Side-chain replacements in a nanobody against a DUF5615 domain-containing protein

The starting design was a 115-residue nanobody that sat against a largely helical patch of its target, a DUF5615 domain-containing protein. All structures and changes in binding described here were computed, not measured.

Target sequence: MRFLVDAQLPPALARYLSSAGHQAEHVYDIGLAAASDRIIWNYAVSNHAAIFTKDEDFVSMVGTSADAPPIVWVRVGNIGKQALLTWIEPMMARIISEIEAGEKLIEIT

Starting nanobody: QLQLVESGGGLVQAGGSMRLSCAASRNLETYEMGWHRQAPGKQRELVAKIVFYYTYYADSVKGRFTISRDNTKNTVYLQMNSLKVEDTAVYYCAATDFLDGEDYWGQGTQVTVSS

Predicted structure:
Amino acid sequence: MRFLVDAQLPPALARYLSSAGHQAEHVYDIGLAAASDRIIWNYAVSNHAAIFTKDEDFVSMVGTSADAPPIVWVRVGNIGKQALLTWIEPMMARIISEIEAGEKLIEIT
Amino acid sequence: QLQLVESGGGLVQAGGSMRLSCAASRNLETYEMGWHRQAPGKQRELVAKIVFYYTYYADSVKGRFTISRDNTKNTVYLQMNSLKVEDTAVYYCAATDFLDGEDYWGQGTQVTVSS
Repeated sequence: MRFLVDAQLPPALARYLSSAGHQAEHVYDIGLAAASDRIIWNYAVSNHAAIFTKDEDFVSMVGTSADAPPIVWVRVGNIGKQALLTWIEPMMARIISEIEAGEKLIEIT
Repeated sequence: QLQLVESGGGLVQAGGSMRLSCAASRNLETYEMGWHRQAPGKQRELVAKIVFYYTYYADSVKGRFTISRDNTKNTVYLQMNSLKVEDTAVYYCAATDFLDGEDYWGQGTQVTVSS
């Protein structure tokens, strides 16, 4: 599956996803780290990527397009990179299943 | 700095089994752990890797090799069954740290499969 990891989440998440058999990029890897949410959204649409983000702005954008990319909304406080990976890993099967079922907003808490 | 030490290599007859071990100097939870091999005159190739519960195997070893790990011992294993002469190589343990993206390699252990 293809993923784009937003700037509020660490590059370590993209490294994990790529190691686990996905095609994952962090916005730093593709020169979009300072880009607007619209630019990041358009990149994800063009590349058929789901977006990992902490940003509420993507959530509000989901209802505005028939072609919205899937948004994985990470609702966790300020935690370290290691804790984030160990917290996300057991949720990946559910996230993938919901995306494949056509869900456009996957909220994880 | 992460240190990796392979063991368990040696001489084995074709059709036999062997288990390689890779002892790490620290916890491996947020690492990609892998086994690579290099046969004489060939490029090093990925044989197997493990990331949390995800495993990958090269087509040439699927169904014969199993990668596993024991987090309580900071150790990764490669169980090699139904060994073939073409499995003869130096086997390397490798690790990639997800947190900083750094790669680490062991010294390698020789596996020789005789017909």

Numbering runs sequentially along each chain and follows no antibody scheme. All three binding loops met the target. In CDR1, Glu29 lay against target Thr86, Thr30 against Gln82, and Glu32 hydrogen-bonded to Ser19. In CDR2, Lys49 bonded to the backbone of that serine, while Val51, Phe52 and Tyr54 together covered target Tyr16, Ser19, Ala20, Leu85, Thr86 and Glu89. In CDR3, Phe98 and Leu99 combined side-chain packing with backbone hydrogen bonds. Each mutant was built on and compared with the baseline, the best design up to that point.

The mutant carrying p.Glu32Ser and p.Tyr53Trp was predicted to be far less able to bind. Glu32 had bonded to target Ser19, whereas Tyr53 had only grazed target Glu89. The mutant could not be placed reliably on the target. Serine may have been too short to keep the bond, but the two replacements could not be judged separately.

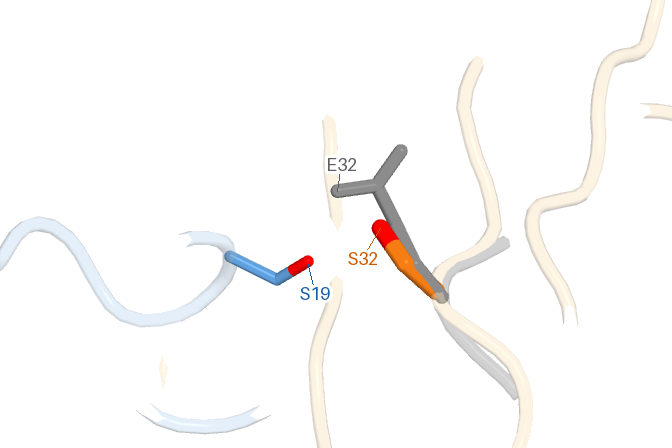
The p.Glu32Ser replacement beside target Ser19, with the old side chain in gray, the new one in orange and the target in blue. Each close-up shows one of several predicted models, with close polar atoms joined by dashes; the description keeps to bonds found in a majority of the models.

The modeled interaction of the p.Phe98Asp mutant lost much of the baseline's strength. The phenylalanine ring had rested among target Arg15, Tyr16, Ser19 and Leu85. No dependable arrangement emerged with aspartate, which probably gave up nonpolar packing and put a charge where it was costly to bury.

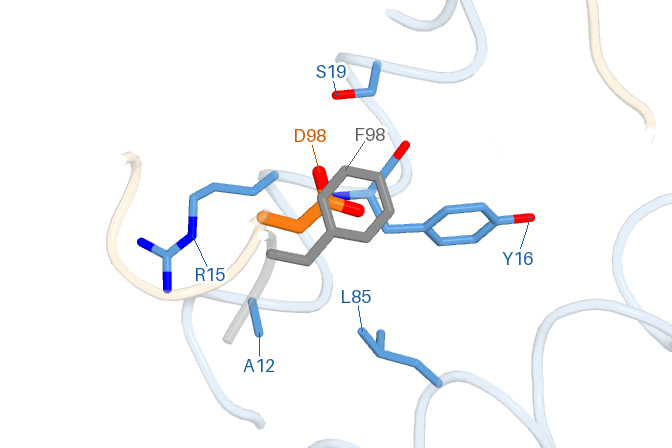
The p.Phe98Asp replacement overlaid on the baseline pose, with target Arg15, Tyr16, Ser19 and Leu85.

Predicted binding after p.Glu32Gln was far worse than that of the baseline. Glutamine has about the reach of glutamate and can also form hydrogen bonds, yet the nanobody's position became uncertain. This suggested that the charged carboxylate itself mattered beside target Ser19.

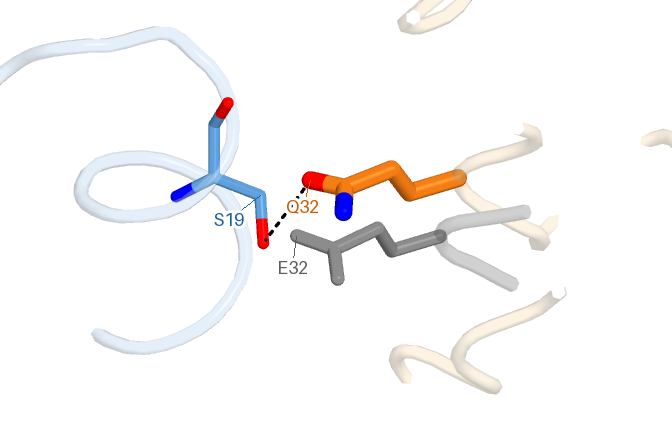
The p.Glu32Gln replacement beside target Ser19.

When p.Thr30Asn was modeled, the complex was greatly destabilized. Threonine had leaned on target Gln82, and the mutant gave no trustworthy contacts for comparison. Asparagine lacks threonine's methyl group and branches farther from the backbone, so it may have fitted that surface poorly.

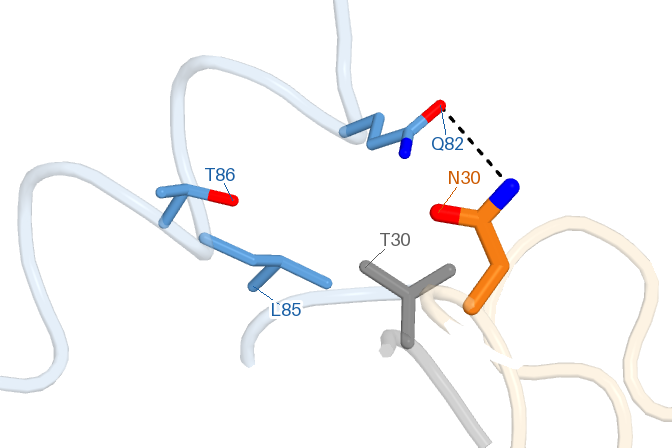
The p.Thr30Asn replacement with target Gln82, Leu85 and Thr86.

With p.Leu99Ser in place, the nanobody was predicted to fall far short of the baseline. Leucine had packed against target Lys81 and Gln82, and its backbone had bonded to Arg15 and Lys81. Serine retained those backbone groups but yielded no clear binding geometry, which implied that the side chain helped hold the loop in place.

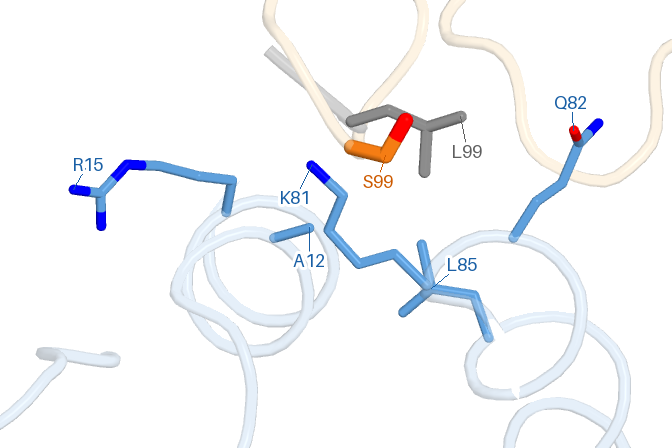
The p.Leu99Ser replacement with target Arg15, Lys81 and Gln82.

The model suggested that p.Glu32Thr severely hindered recognition of the target. The bond to target Ser19 could no longer be assessed, because the docking was unreliable. Like serine and glutamine, threonine is neutral, and the three results together were consistent with a need for glutamate's charge, perhaps along with its length.

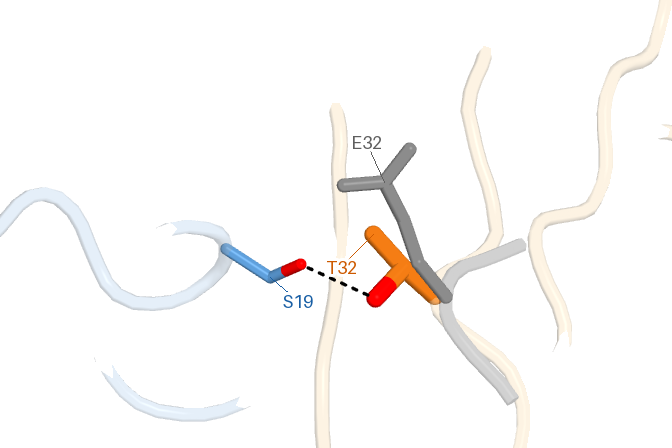
The p.Glu32Thr replacement beside target Ser19.

The mutant combining p.Tyr54Trp and p.Phe98Trp was expected to be much less able to bind. Tyr54 had covered target Ala20, and Phe98 had filled the space by target Tyr16 and Leu85. The two larger rings produced no convincing complex. Crowding was a plausible cause, although it could not be assigned to either position.

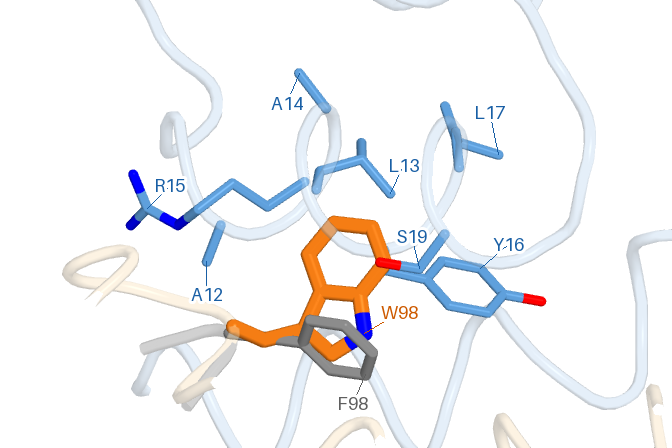
The p.Phe98Trp replacement overlaid on the baseline pose, with target Ala12, Arg15, Tyr16 and Ser19.

The computed interaction of the p.Glu29Tyr mutant was far weaker than the baseline's. Glutamate had rested against target Thr86, and with tyrosine the nanobody found no settled position. Either the bulky ring or the lost charge might have mattered, but that modest contact did not explain so large an effect.

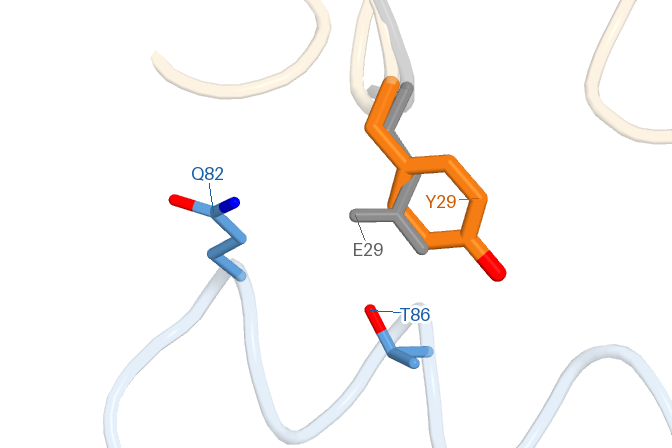
The p.Glu29Tyr replacement with target Gln82 and Thr86.

Binding after p.Leu99His was predicted to be much poorer than that of the baseline. The contacts of histidine could not be established. As with serine, a more polar residue seemed a poor substitute for leucine against target Lys81 and Gln82, whose side chains offer nonpolar carbon stems beneath their polar tips.

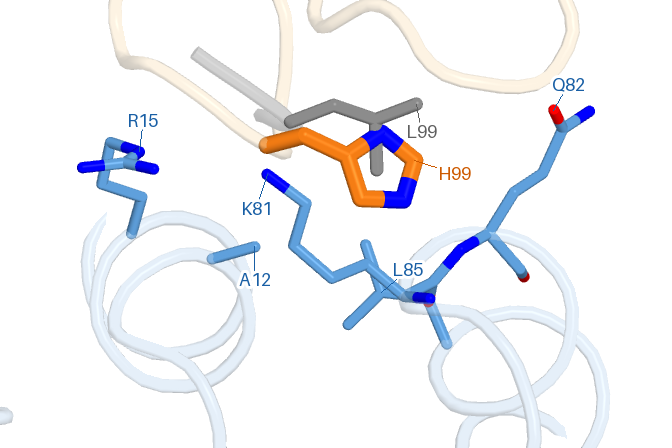
The p.Leu99His replacement overlaid on the baseline pose, with target Arg15, Lys81 and Gln82.

Modeling p.Phe98Tyr gave a strongly destabilized complex. Only a hydroxyl group had been added to the ring that lay against target Tyr16 and Leu85, yet no reliable placement remained. The site apparently had little tolerance for extra length or polarity.

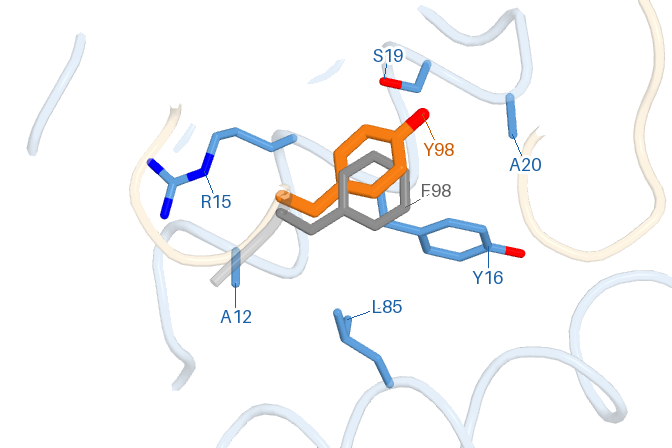
The p.Phe98Tyr replacement overlaid on the baseline pose, with target Ala12, Arg15, Tyr16 and Leu85.

With p.Val51Ile and p.Thr96Gly together, the nanobody underperformed the baseline by a wide margin in the prediction. Val51 had sat against target Tyr16 and Ser19, while Thr96 had made no lasting contact. The mutant's position was unresolved, and either added bulk at 51 or a loop loosened by glycine could have been responsible.

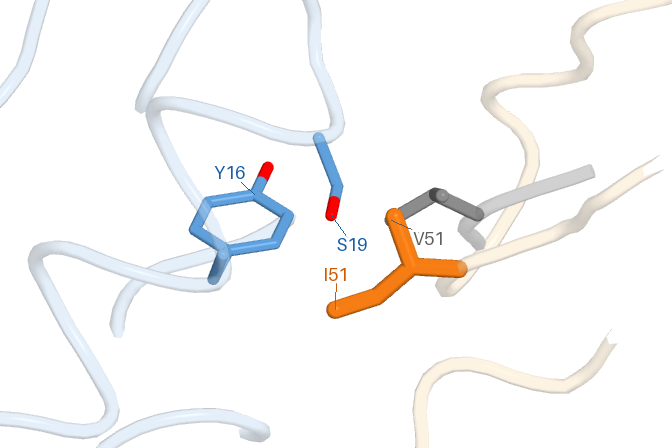
The p.Val51Ile replacement in the double mutant, with target Tyr16 and Ser19.

The model indicated that p.Val51Ile alone greatly hindered recognition. Again no credible docking emerged, so this replacement was enough to do the damage, and the effect of glycine at 96 remained unknown. Valine probably fitted too closely against target Tyr16 and Ser19 to leave room for another carbon.

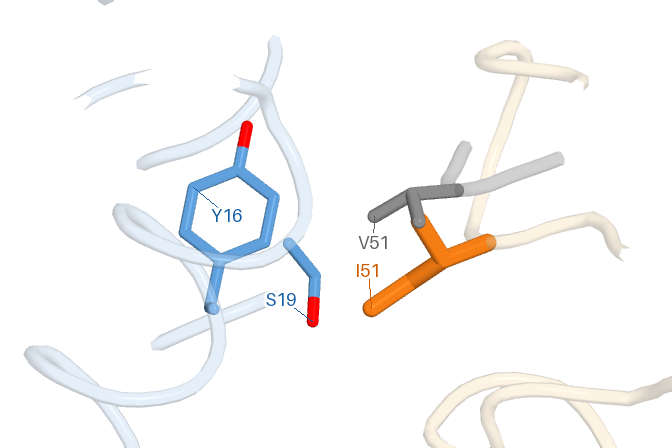
The p.Val51Ile replacement alone, with target Tyr16 and Ser19.

The p.Thr96Phe mutant was predicted to be better able to bind. Where threonine had made no consistent contact, phenylalanine reached target Arg15. An aromatic ring can lie favorably along arginine's long chain or flat charged end, and this added packing likely explained the gain. The mutant replaced the starting design as the baseline.

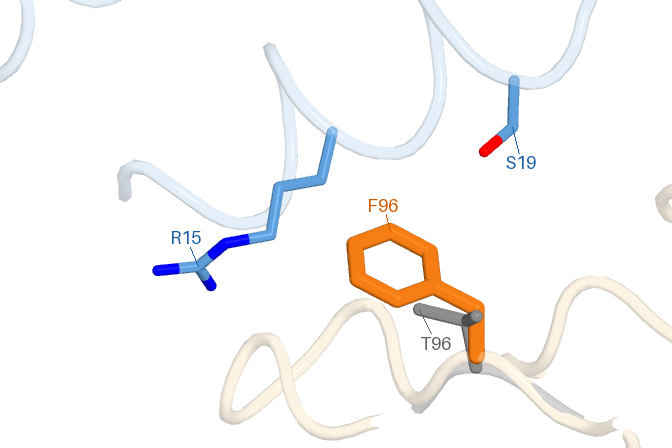
The p.Thr96Phe replacement with target Arg15 and Ser19.

The modeled interaction of the p.Asp100Tyr mutant lost strength against this new baseline. Aspartate had only brushed target Arg15. Tyrosine instead lay against target Lys81, while nanobody Thr30 lost a contact that it made with target Leu85 in the baseline. Removing a negative charge near two positive side chains may have cost more than the ring supplied, and Asp100 was kept.

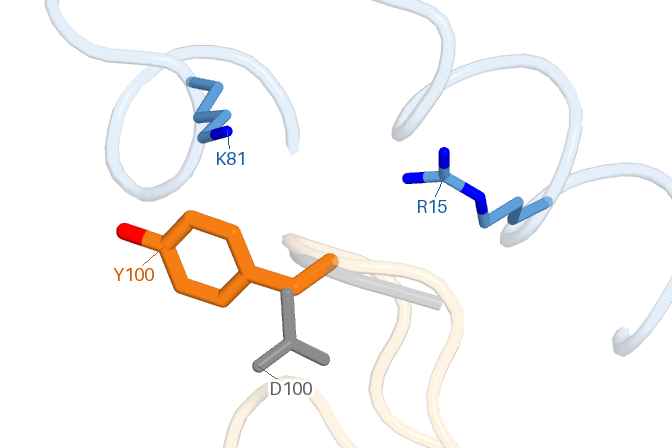
The p.Asp100Tyr replacement with target Arg15 and Lys81.

Computed binding after p.Lys49Ser was far worse than that of the baseline. Lysine had hydrogen-bonded to the backbone of target Ser19, and the mutant had no well-defined position on the target. Serine was presumably too short to span that gap, and it also lacked the positive charge.

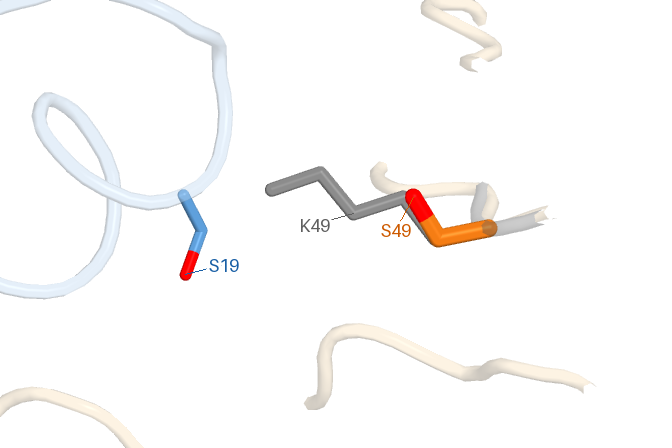
The p.Lys49Ser replacement overlaid on the baseline pose, with target Ser19.

When p.Phe98Leu was modeled, the complex was stabilized. Leucine kept the backbone bond to target Arg15 and the packing with Arg15, Tyr16 and Leu85, but no longer touched Ser19. Elsewhere, nanobody Val51 gained contact with target Ala20, and nanobody Thr30 lost contact with target Leu85. A smaller side chain that was still nonpolar may have let the surfaces settle together more comfortably. Leu98 joined Phe96 in the baseline.

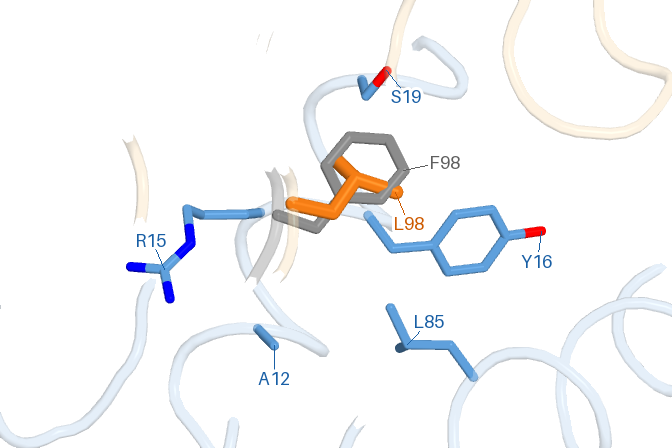
The p.Phe98Leu replacement with target Arg15, Tyr16, Ser19 and Leu85.

With p.Tyr53Ser and p.Tyr56Ala in place, the nanobody was predicted to outperform the baseline. Tyr53 had scarcely reached target Glu89, whereas serine formed a hydrogen bond with it. Position 56 had no persistent target contact before or after. The new bond offered a plausible explanation, but neither replacement was tested alone, so the gain belonged to the pair. Both were kept.

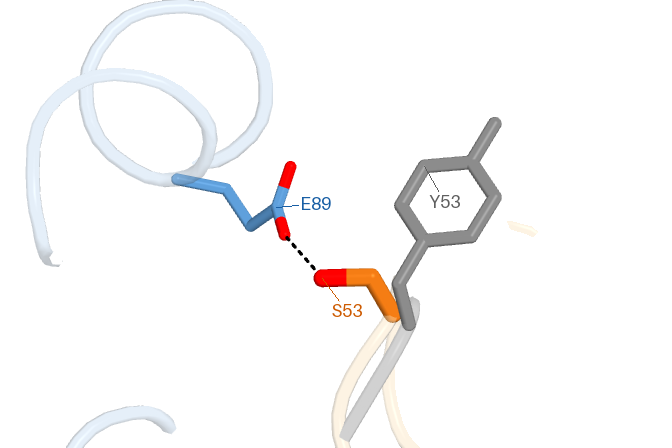
The p.Tyr53Ser replacement beside target Glu89.

The best design of the series carried p.Tyr53Ser, p.Tyr56Ala, p.Thr96Phe and p.Phe98Leu. It ranked far above the start in predicted binding, and its interface was modeled with confidence.

Final nanobody: QLQLVESGGGLVQAGGSMRLSCAASRNLETYEMGWHRQAPGKQRELVAKIVFSYTAYADSVKGRFTISRDNTKNTVYLQMNSLKVEDTAVYYCAAFDLLDGEDYWGQGTQVTVSS

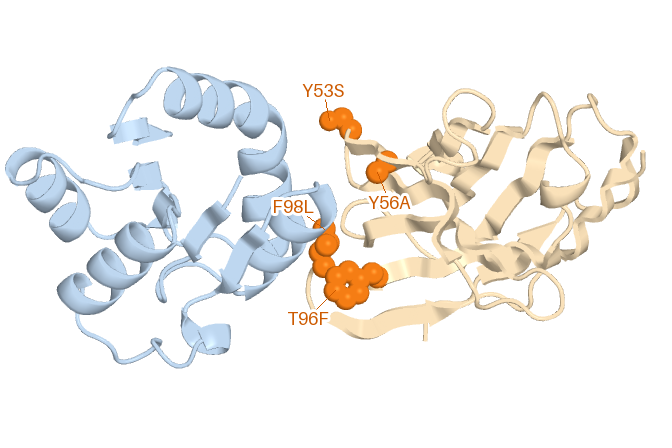
The whole final complex, with the target in pale blue, the nanobody in pale orange and the side chains that differ from the start as orange spheres.

Against this target, the predictions favored closely fitted nonpolar side chains bordered by specific hydrogen bonds. In CDR3, that meant phenylalanine at 96 against target Arg15, leucine at 98 among Arg15, Tyr16 and Leu85, and leucine at 99 along Lys81 and Gln82. In CDR2, it meant a compact valine at 51, with the rings of Phe52 and Tyr54 adding packing that was never tested in isolation. The favored polar residues were glutamate at 32 and lysine at 49, both directed at target Ser19, and serine at 53 facing target Glu89, accompanied by alanine at 56.

The predictions also favored keeping the nanobody's Glu29, Thr30 and Asp100. They argued against removing the charge at 32, shortening 49, enlarging 51, or placing polar side chains at 98 or 99, and even a single added carbon or hydroxyl in the packed center carried a large predicted cost.